The target was the hydrogenase maturation factor HypA, from the Bacteroidota/Chlorobiota group.

Target sequence: MHELSLAQNIIETVKQNVTAGELGKVREVIVEVGAFSGVVADSLKFSFEAINAGTELKNAVMKIIDIPFCLRCIDCGNETSTEIPMLLCSICGSSNTQILSGDELRVKELKIEEE

Starting nanobody, numbered sequentially along the chain: EVQLLESGGGLVQAGDSLRLSCAASGRTFSGRPMGWFRQAPGKEREFVAAINLGNGNTYYADSVKGRFTISRDNAKNTVYLQMNSLKPEDTAIYYCAASRHYLFTGISPDDRYDYWGQGTQVTVSS

The two are predicted to dock like this:
């Protein structure tokens, strides 16, 4: 259900930005998904394709770019990245950290059918 | 059919300025990258500058930063390249290019360009 609502928002973004008459030509929707976003990529892709069945977007597939979870330690200044979203500096153990990336959910690119 | 038409090239002296124009027809390129490439005799085509027509983000090759400015007029579906402080090394055929893909984030020299103009000659004498 969460991924269904997210897929609907992505589809609305596509519809708002694509030139009239070109929706049927959309082939790939490239989405950046952060490791800390709480999004299950396969569920998002499934929801996207399910909503689009029988619509102008029936031929569009979603492609996911995974964005790693990255922190900056305020205390030691090191920047670290992991696939596990921990808010502790892996160098000095400090909890005084700032998220640099990994909470993204956004459309990056739409690829259009060649003429 | 998409067409890109460059204009504004010519012969100038080192230190002069030129402004290139690229008028796009056949479809609106809102939300899409447009850019300039150049090819000097005996060299491979190289990236110069790009702009996303949707959000105005720009990117420049290091060799032209601070001297060249890319801009847009979305009402005319036109992209401009203002070239200041020209050097003989800037001598090339300048090509306008555009992508068929919509790009919502960033712009880089690695973006794919699907439509190309015929080019306009820029010659800078020493």
């Amino acid at each position: 259900m969460h991924e269904l609502s997210l897929a609907q928002n992505i589809i609305e973004t596509v519809k708002q930005n694509v030139t009239a008459g070109e929706l049927g030509k959309v082939r790939e929707v490239i989405v950046e998904v952060g490791a800390f976003s709480g999004v299950v990529a396969d569920s998002l892709k499934f929801s996207f394709e399910a909503i689009n069945a029988g619509t102008e977007l029936k031929n569009a597939v979603m492609k996911i770019i995974d964005i790693p979870f990255c922190l900056r330690c305020i205390d030691c200044g090191n920047e670290t990245s992991t696939e596990i979203p921990m808010l502790l500096c892996s160098i000095c153990g400090s909890s005084n950290t700032q998220i640099l990336s990994g909470d993204e959910l956004r459309v990056k690119e739409l690829k259009i059918e060649e003429e | 059919e998409v067409q890109l038409l460059e204009s504004g090239g010519g012969l100038v002296q080192a230190g002069d300025s030129l402004r290139l124009s690229c008028a796009a027809s056949g479809r609106t390129f809102s939300g899409r990258p447009m850019g300039w490439f150049r090819q000097a005799p005996g060299k491979e085509r190289e990236f110069v500058a790009a702009i996303n027509l949707g959000n105005g983000n720009t990117y420049y090759a290091d060799s032209v930063k601070g001297r060249f400015t890319i801009s847009r007029d979305n009402a005319k579906n036109t992209v401009y390249l203002q070239m200041n402080s020209l050097k003989p090394e800037d001598t090339a055929i300048y090509y306008c290019a555009a992508s068929r893909h919509y790009l919502f984030t960033g712009i880089s020299p690695d973006d794919r360009y699907d439509y190309w103009g015929q080019g306009t000659q820029v010659t800078v004498s020493s």

Nothing was measured in the lab: the structures were predicted, and every outcome was judged from the computed interface.

The first candidate combined H101→Q and Y102→L in the nanobody's CDR3 and gave a large predicted loss. H101 had hydrogen-bonded to the backbone of target I112, while Y102 lay against target V18, L110 and I112 and hydrogen-bonded to T19 and E22. Leucine lacks tyrosine's hydroxyl, but with no reliable binding arrangement to inspect, the cause stayed uncertain.

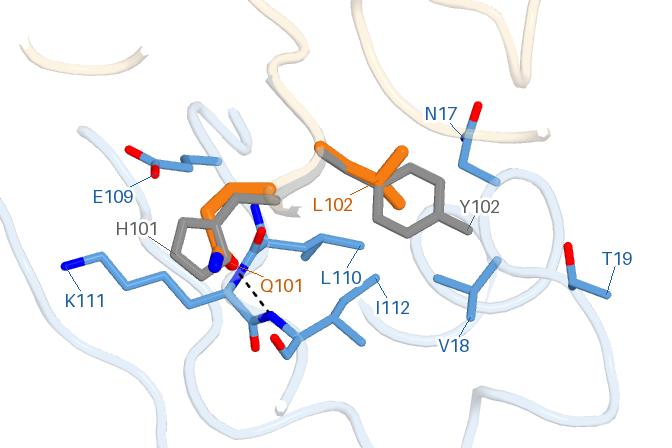
Y102→L and H101→Q near target V18, T19, L110 and I112, with old side chains gray, new ones orange and target residues blue. In every panel, a dashed line is a polar contact in that particular model; a bond that most other predictions lack is treated as absent in the text.

Pairing T105→I with Y115→D, both in CDR3, also brought a large predicted loss. T105 had rested on target K108, whereas Y115 had no consistent contact. The model could not place this candidate with confidence, so either the lost hydroxyl or the swap of a ring for a charge might have mattered.

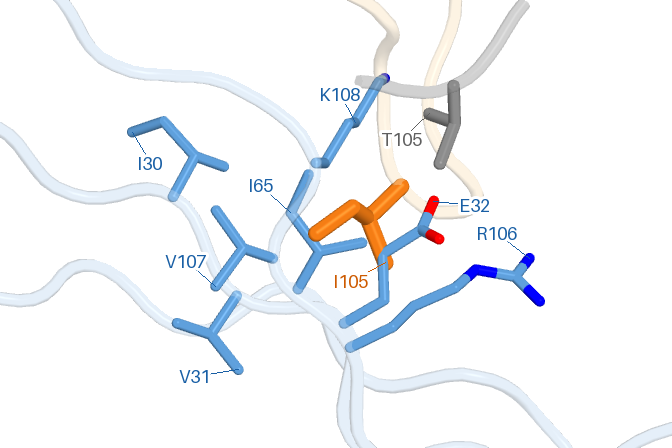
T105→I, overlaid on the earlier pose, near target R106, V107 and K108.

With H101→I and T105→D, the predicted loss was again large. Isoleucine has no side-chain hydrogen-bonding group to replace histidine's ring beside target K111 and I112. Aspartate might have seemed a match for target K108, yet no dependable complex emerged.

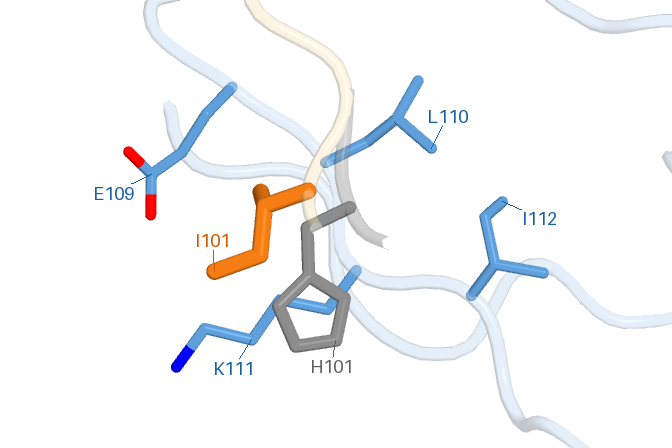
H101→I beside target E109, L110, K111 and I112.

R100→H together with Y102→T produced a large predicted loss. In CDR3, R100 had formed a salt bridge with target E114 and a hydrogen bond to the I112 backbone. Histidine is shorter and mostly uncharged, and threonine covers less hydrophobic surface than tyrosine. Both could have weakened the fit, though the new placement was unresolved.

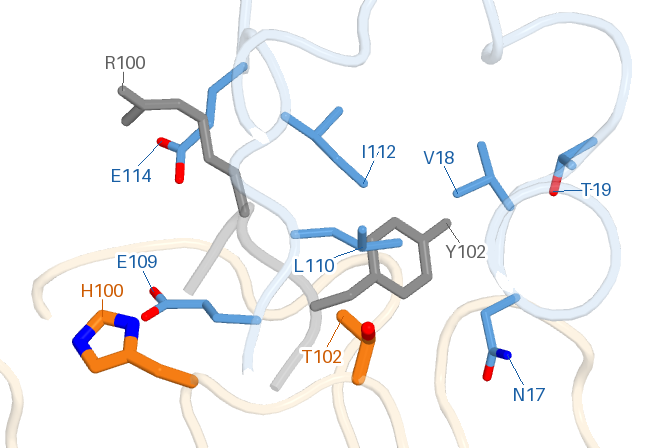
Y102→T and R100→H near target V18, L110, I112 and E114.

The CDR3 mutations R100→K and F104→L yielded a predicted gain, and this candidate became the current lead. K100 still leaned on target E114, without arginine's salt bridge or I112 contacts. L104 kept phenylalanine's contacts with target N17, V107 and L110 and its backbone hydrogen bond to K108, but no longer packed against K108. Binder R27 also ceased to sit near the like-charged target K25. Leucine may have fitted better, although the contacts did not clearly explain the gain.

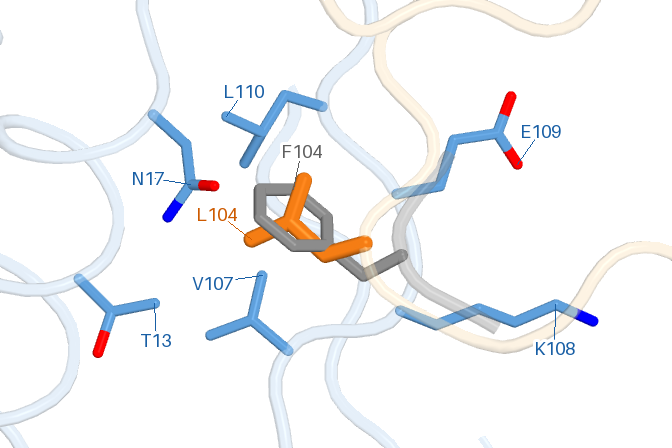
F104→L among target N17, V107, K108 and L110.

Adding H101→R and Y102→I to the current lead resulted in a predicted loss. R101 formed a salt bridge with target E109 but gave up histidine's hydrogen bond to the I112 backbone. I102 retained target L110 and I112 while losing N17, V18, T19 and E22. The new charge pair apparently could not offset what the two positions surrendered.

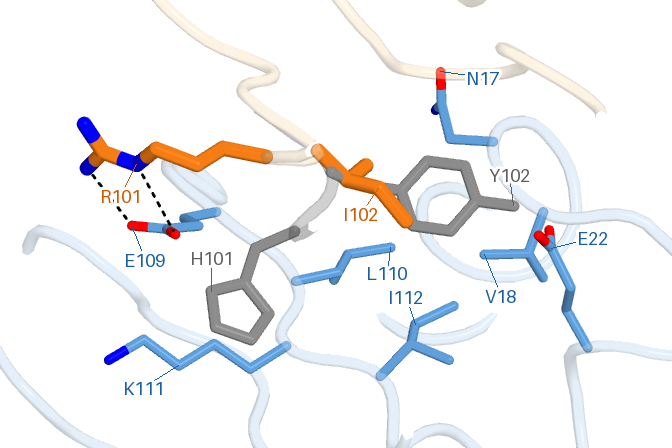
Y102→I and H101→R near target V18, E109, L110 and I112.

A large predicted loss followed from K100→H and Y102→S. The pair removed the positive charge beside target E114 and left only a small polar group to face V18, L110 and I112. That plausibly stripped away much of the hydrophobic contact, though the model settled on no convincing arrangement.

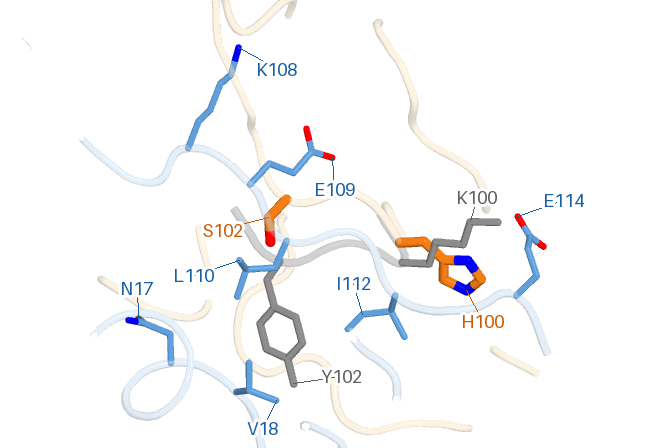
Y102→S and K100→H, overlaid on the earlier pose, near target V18, L110, I112 and E114.

S30→I in CDR1, combined with L104→S, led to a large predicted loss. S30 had made no lasting contact, while L104 had nestled against target N17, V107 and L110. Serine's inability to fill that space was the likelier cause, but the mutations were not separated and the binding position was uncertain.

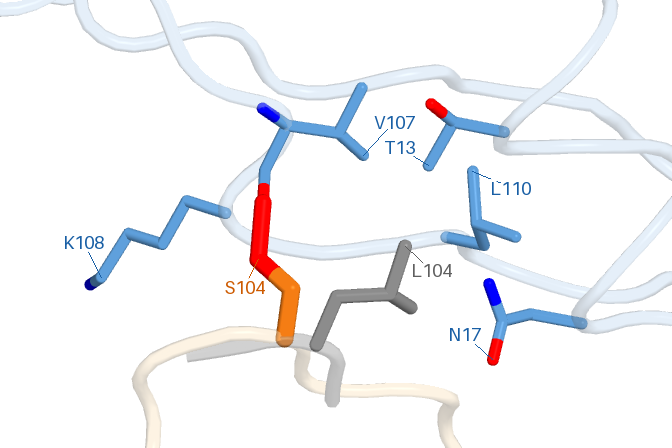
L104→S near target N17, V107 and L110.

The candidate carrying Y102→E and L104→E showed a large predicted loss. Both positions had faced largely hydrophobic target residues, including V18, V107 and L110. No trustworthy complex was obtained, probably because burying carboxylates there would cost them their surrounding water, with target E22 and E109 possibly adding repulsion.

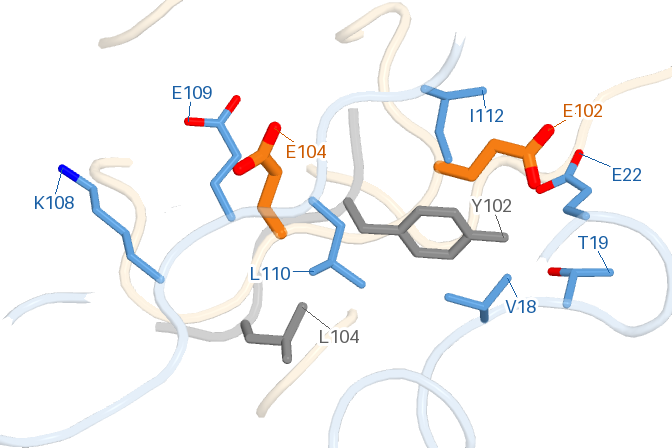
Y102→E and L104→E, overlaid on the earlier pose, near target V18, E22, E109 and L110.

S30→Q with K100→R left the prediction essentially unchanged, and the current lead stayed. Q30 only grazed target T19, and R100 rested on E114 as lysine had. Either long, basic side chain seemed acceptable here, hinting that the earlier gain owed more to F104→L.

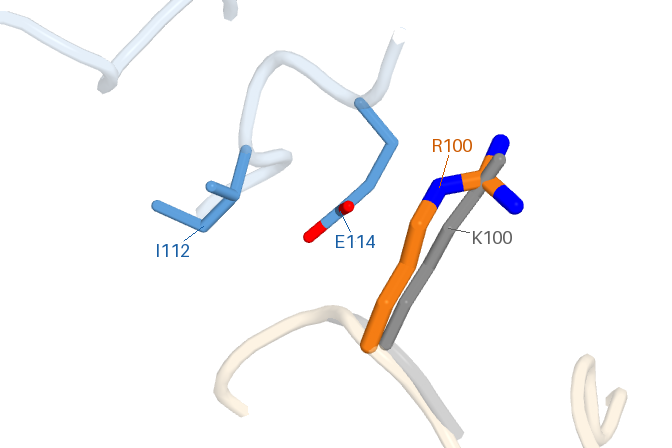
K100→R beside target I112 and E114.

For S30→T and the CDR3 mutation L103→W, the outcome was a predicted loss. T30 merely brushed target T19. L103 had only skimmed target K108, whereas tryptophan packed against and hydrogen-bonded to E109, with which binder R112 also gained a salt bridge. However, binder H101 lost its packing on E109, T105 lost its packing on K108, and R112 approached the like-charged target K111. The bulky ring may have disturbed its neighbours.

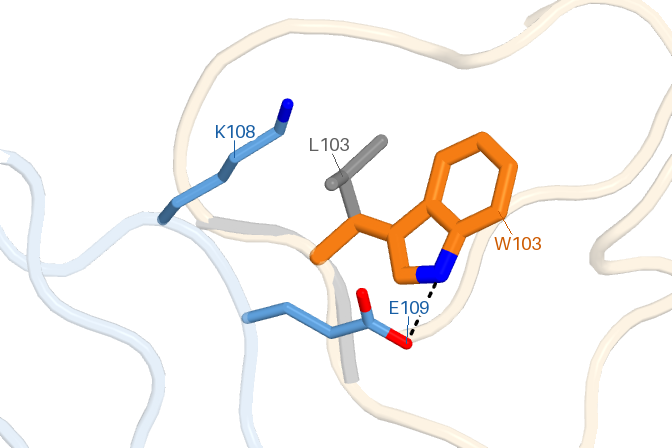
L103→W beside target K108 and E109.

Y102→I combined with P109→G in CDR3 delivered a predicted gain and became the current lead, carrying K100 and L104 forward. I102 lacked tyrosine's hydrogen bonds to target T19 and E22, but kept the packing on N17, V18, L110 and I112 and the backbone bond to L110. Binder L103 and R112 gained contact with target E109 and K108, respectively, while L104 lost L110.

Neither proline nor glycine at binder position 109 touched the target consistently, so glycine may have helped by letting the loop relax. Y102→I had now appeared in both a loss and a gain, suggesting that its effect depended on the accompanying mutation.

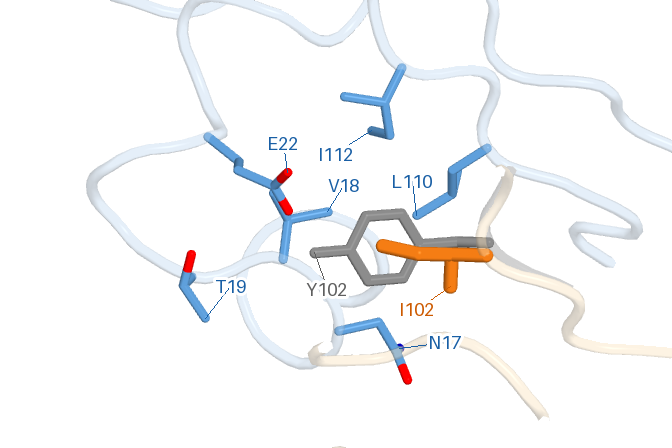
Y102→I near target N17, V18, L110 and I112.

S30→L and T105→Q made no appreciable predicted difference and were not kept. L30 packed on target T19, which serine had hardly reached. Q105 reproduced threonine's contacts with target R106 and K108, including the backbone hydrogen bond to K108. Such a bond needs no particular side chain, which may explain why another neutral polar residue was tolerated.

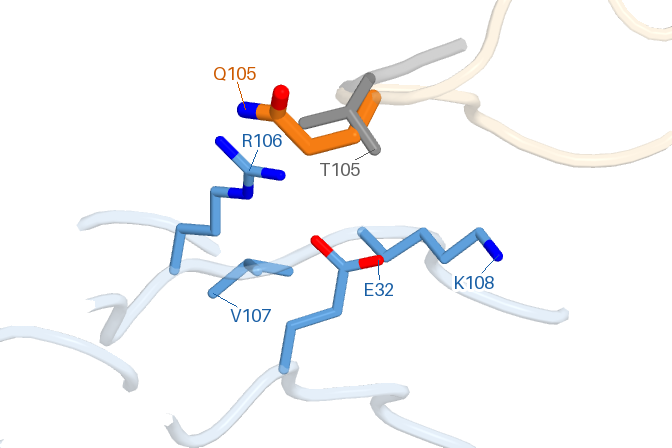
T105→Q near target R106, V107 and K108.

K100→D plus I102→L caused a large predicted loss. In the current lead, K100 formed a salt bridge with target E114, so aspartate would have turned attraction into repulsion. Leucine's different branching might also have fitted poorly among target V18, L110 and I112. Without a credible modelled complex, neither explanation could be confirmed.

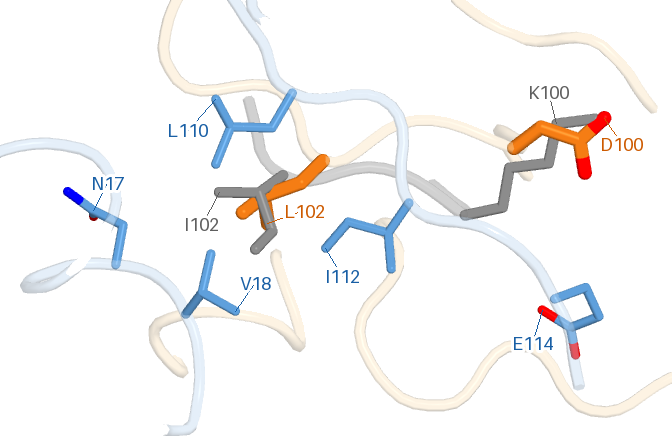
I102→L and K100→D near target V18, L110, I112 and E114.

Introducing H101→F and L104→Q gave a large predicted loss. Phenylalanine kept a ring beside target E109 and K111, but that ring could not hydrogen-bond to the I112 backbone. Glutamine put a polar amide where leucine had met target N17 and V107. Either could have contributed, and the nanobody's placement remained unclear.

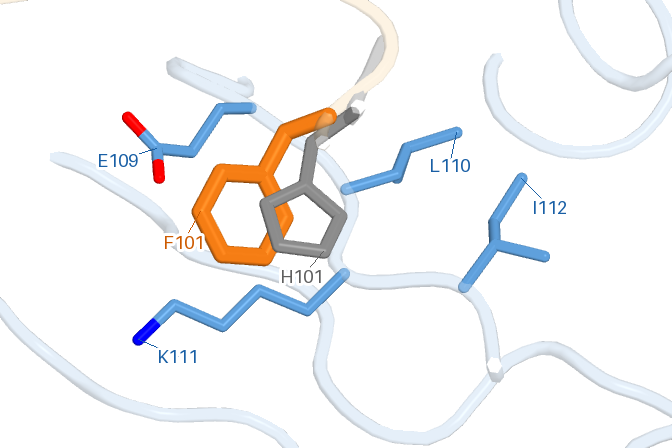
H101→F beside target E109, K111 and I112.

L104→R and Y115→R together incurred a large predicted loss. Y115 had again been without a stable contact, while arginine at 104 brought a long, charged chain to leucine's site by target V107, close to the positive K108. No firm arrangement was found, but the result was consistent with a preference for a nonpolar residue at 104.

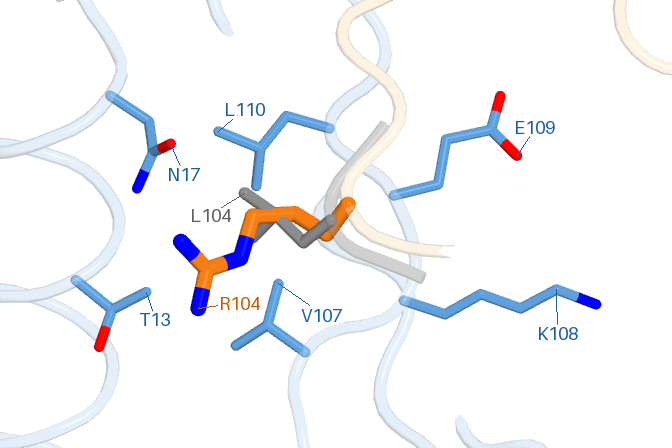
L104→R near target N17, V107, K108 and L110.

G31→S in CDR1, paired with L103→F, came out as a predicted loss. Glycine had scarcely touched target N17, whereas S31 hydrogen-bonded to T19 and E22. Binder S30 and N55 added hydrogen bonds to target E22 and N17, respectively. F103 packed on target E109 as leucine had, but binder R112 lost its salt bridge to E109 and its contact with K108. As with tryptophan, a ring at 103 may have unsettled nearby contacts, and the extra hydrogen bonds did not compensate.

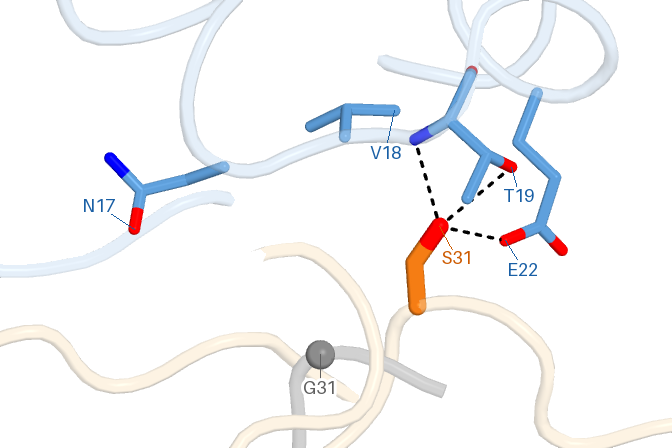
G31→S near target N17, T19 and E22.

The best design overall carried R100→K, Y102→I, F104→L and P109→G. It represented a large predicted gain over the start, with moderate confidence in its modelled interface.

Final sequence: EVQLLESGGGLVQAGDSLRLSCAASGRTFSGRPMGWFRQAPGKEREFVAAINLGNGNTYYADSVKGRFTISRDNAKNTVYLQMNSLKPEDTAIYYCAASKHILLTGISGDDRYDYWGQGTQVTVSS

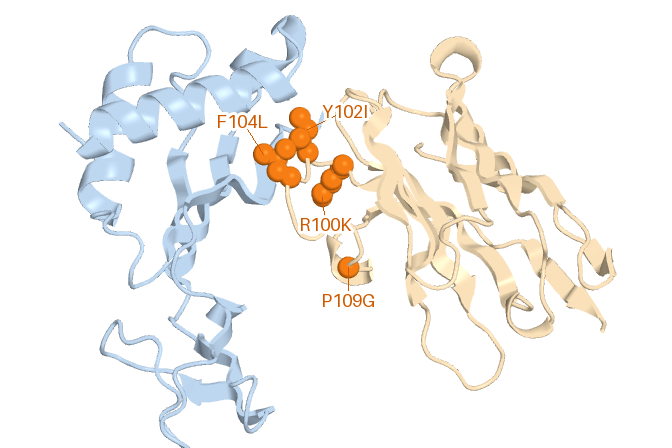
The whole final complex, with the target pale blue, the binder pale orange and side chains that differ from the start as orange spheres.

The predictions favored a binder whose CDR3 positions 100 to 105 ran along the target's R106 to I112 strand, held by backbone hydrogen bonds to K108 and L110. Hydrophobic side chains suited the core: isoleucine at 102 against target V18, L110 and I112, and leucine at 104 against N17 and V107. Around them, the models preferred lysine or arginine at 100 beside target E114, histidine at 101 bonding to the target's I112 backbone, leucine at 103, and threonine or glutamine at 105. Binder R32 and R112 supplied salt bridges to target E22 and E109, and glycine at binder position 109 accompanied the best fit.

The predictions disfavored candidates with polar or charged replacements at 102 or 104, leucine at 102, large rings at 103, no firm positive charge at 100, or any tested substitute for H101. Because mutations came in pairs, these preferences remained inferences. Additional hydrogen bonds or salt bridges did not ensure better predicted binding when existing CDR3 contacts were lost along the way.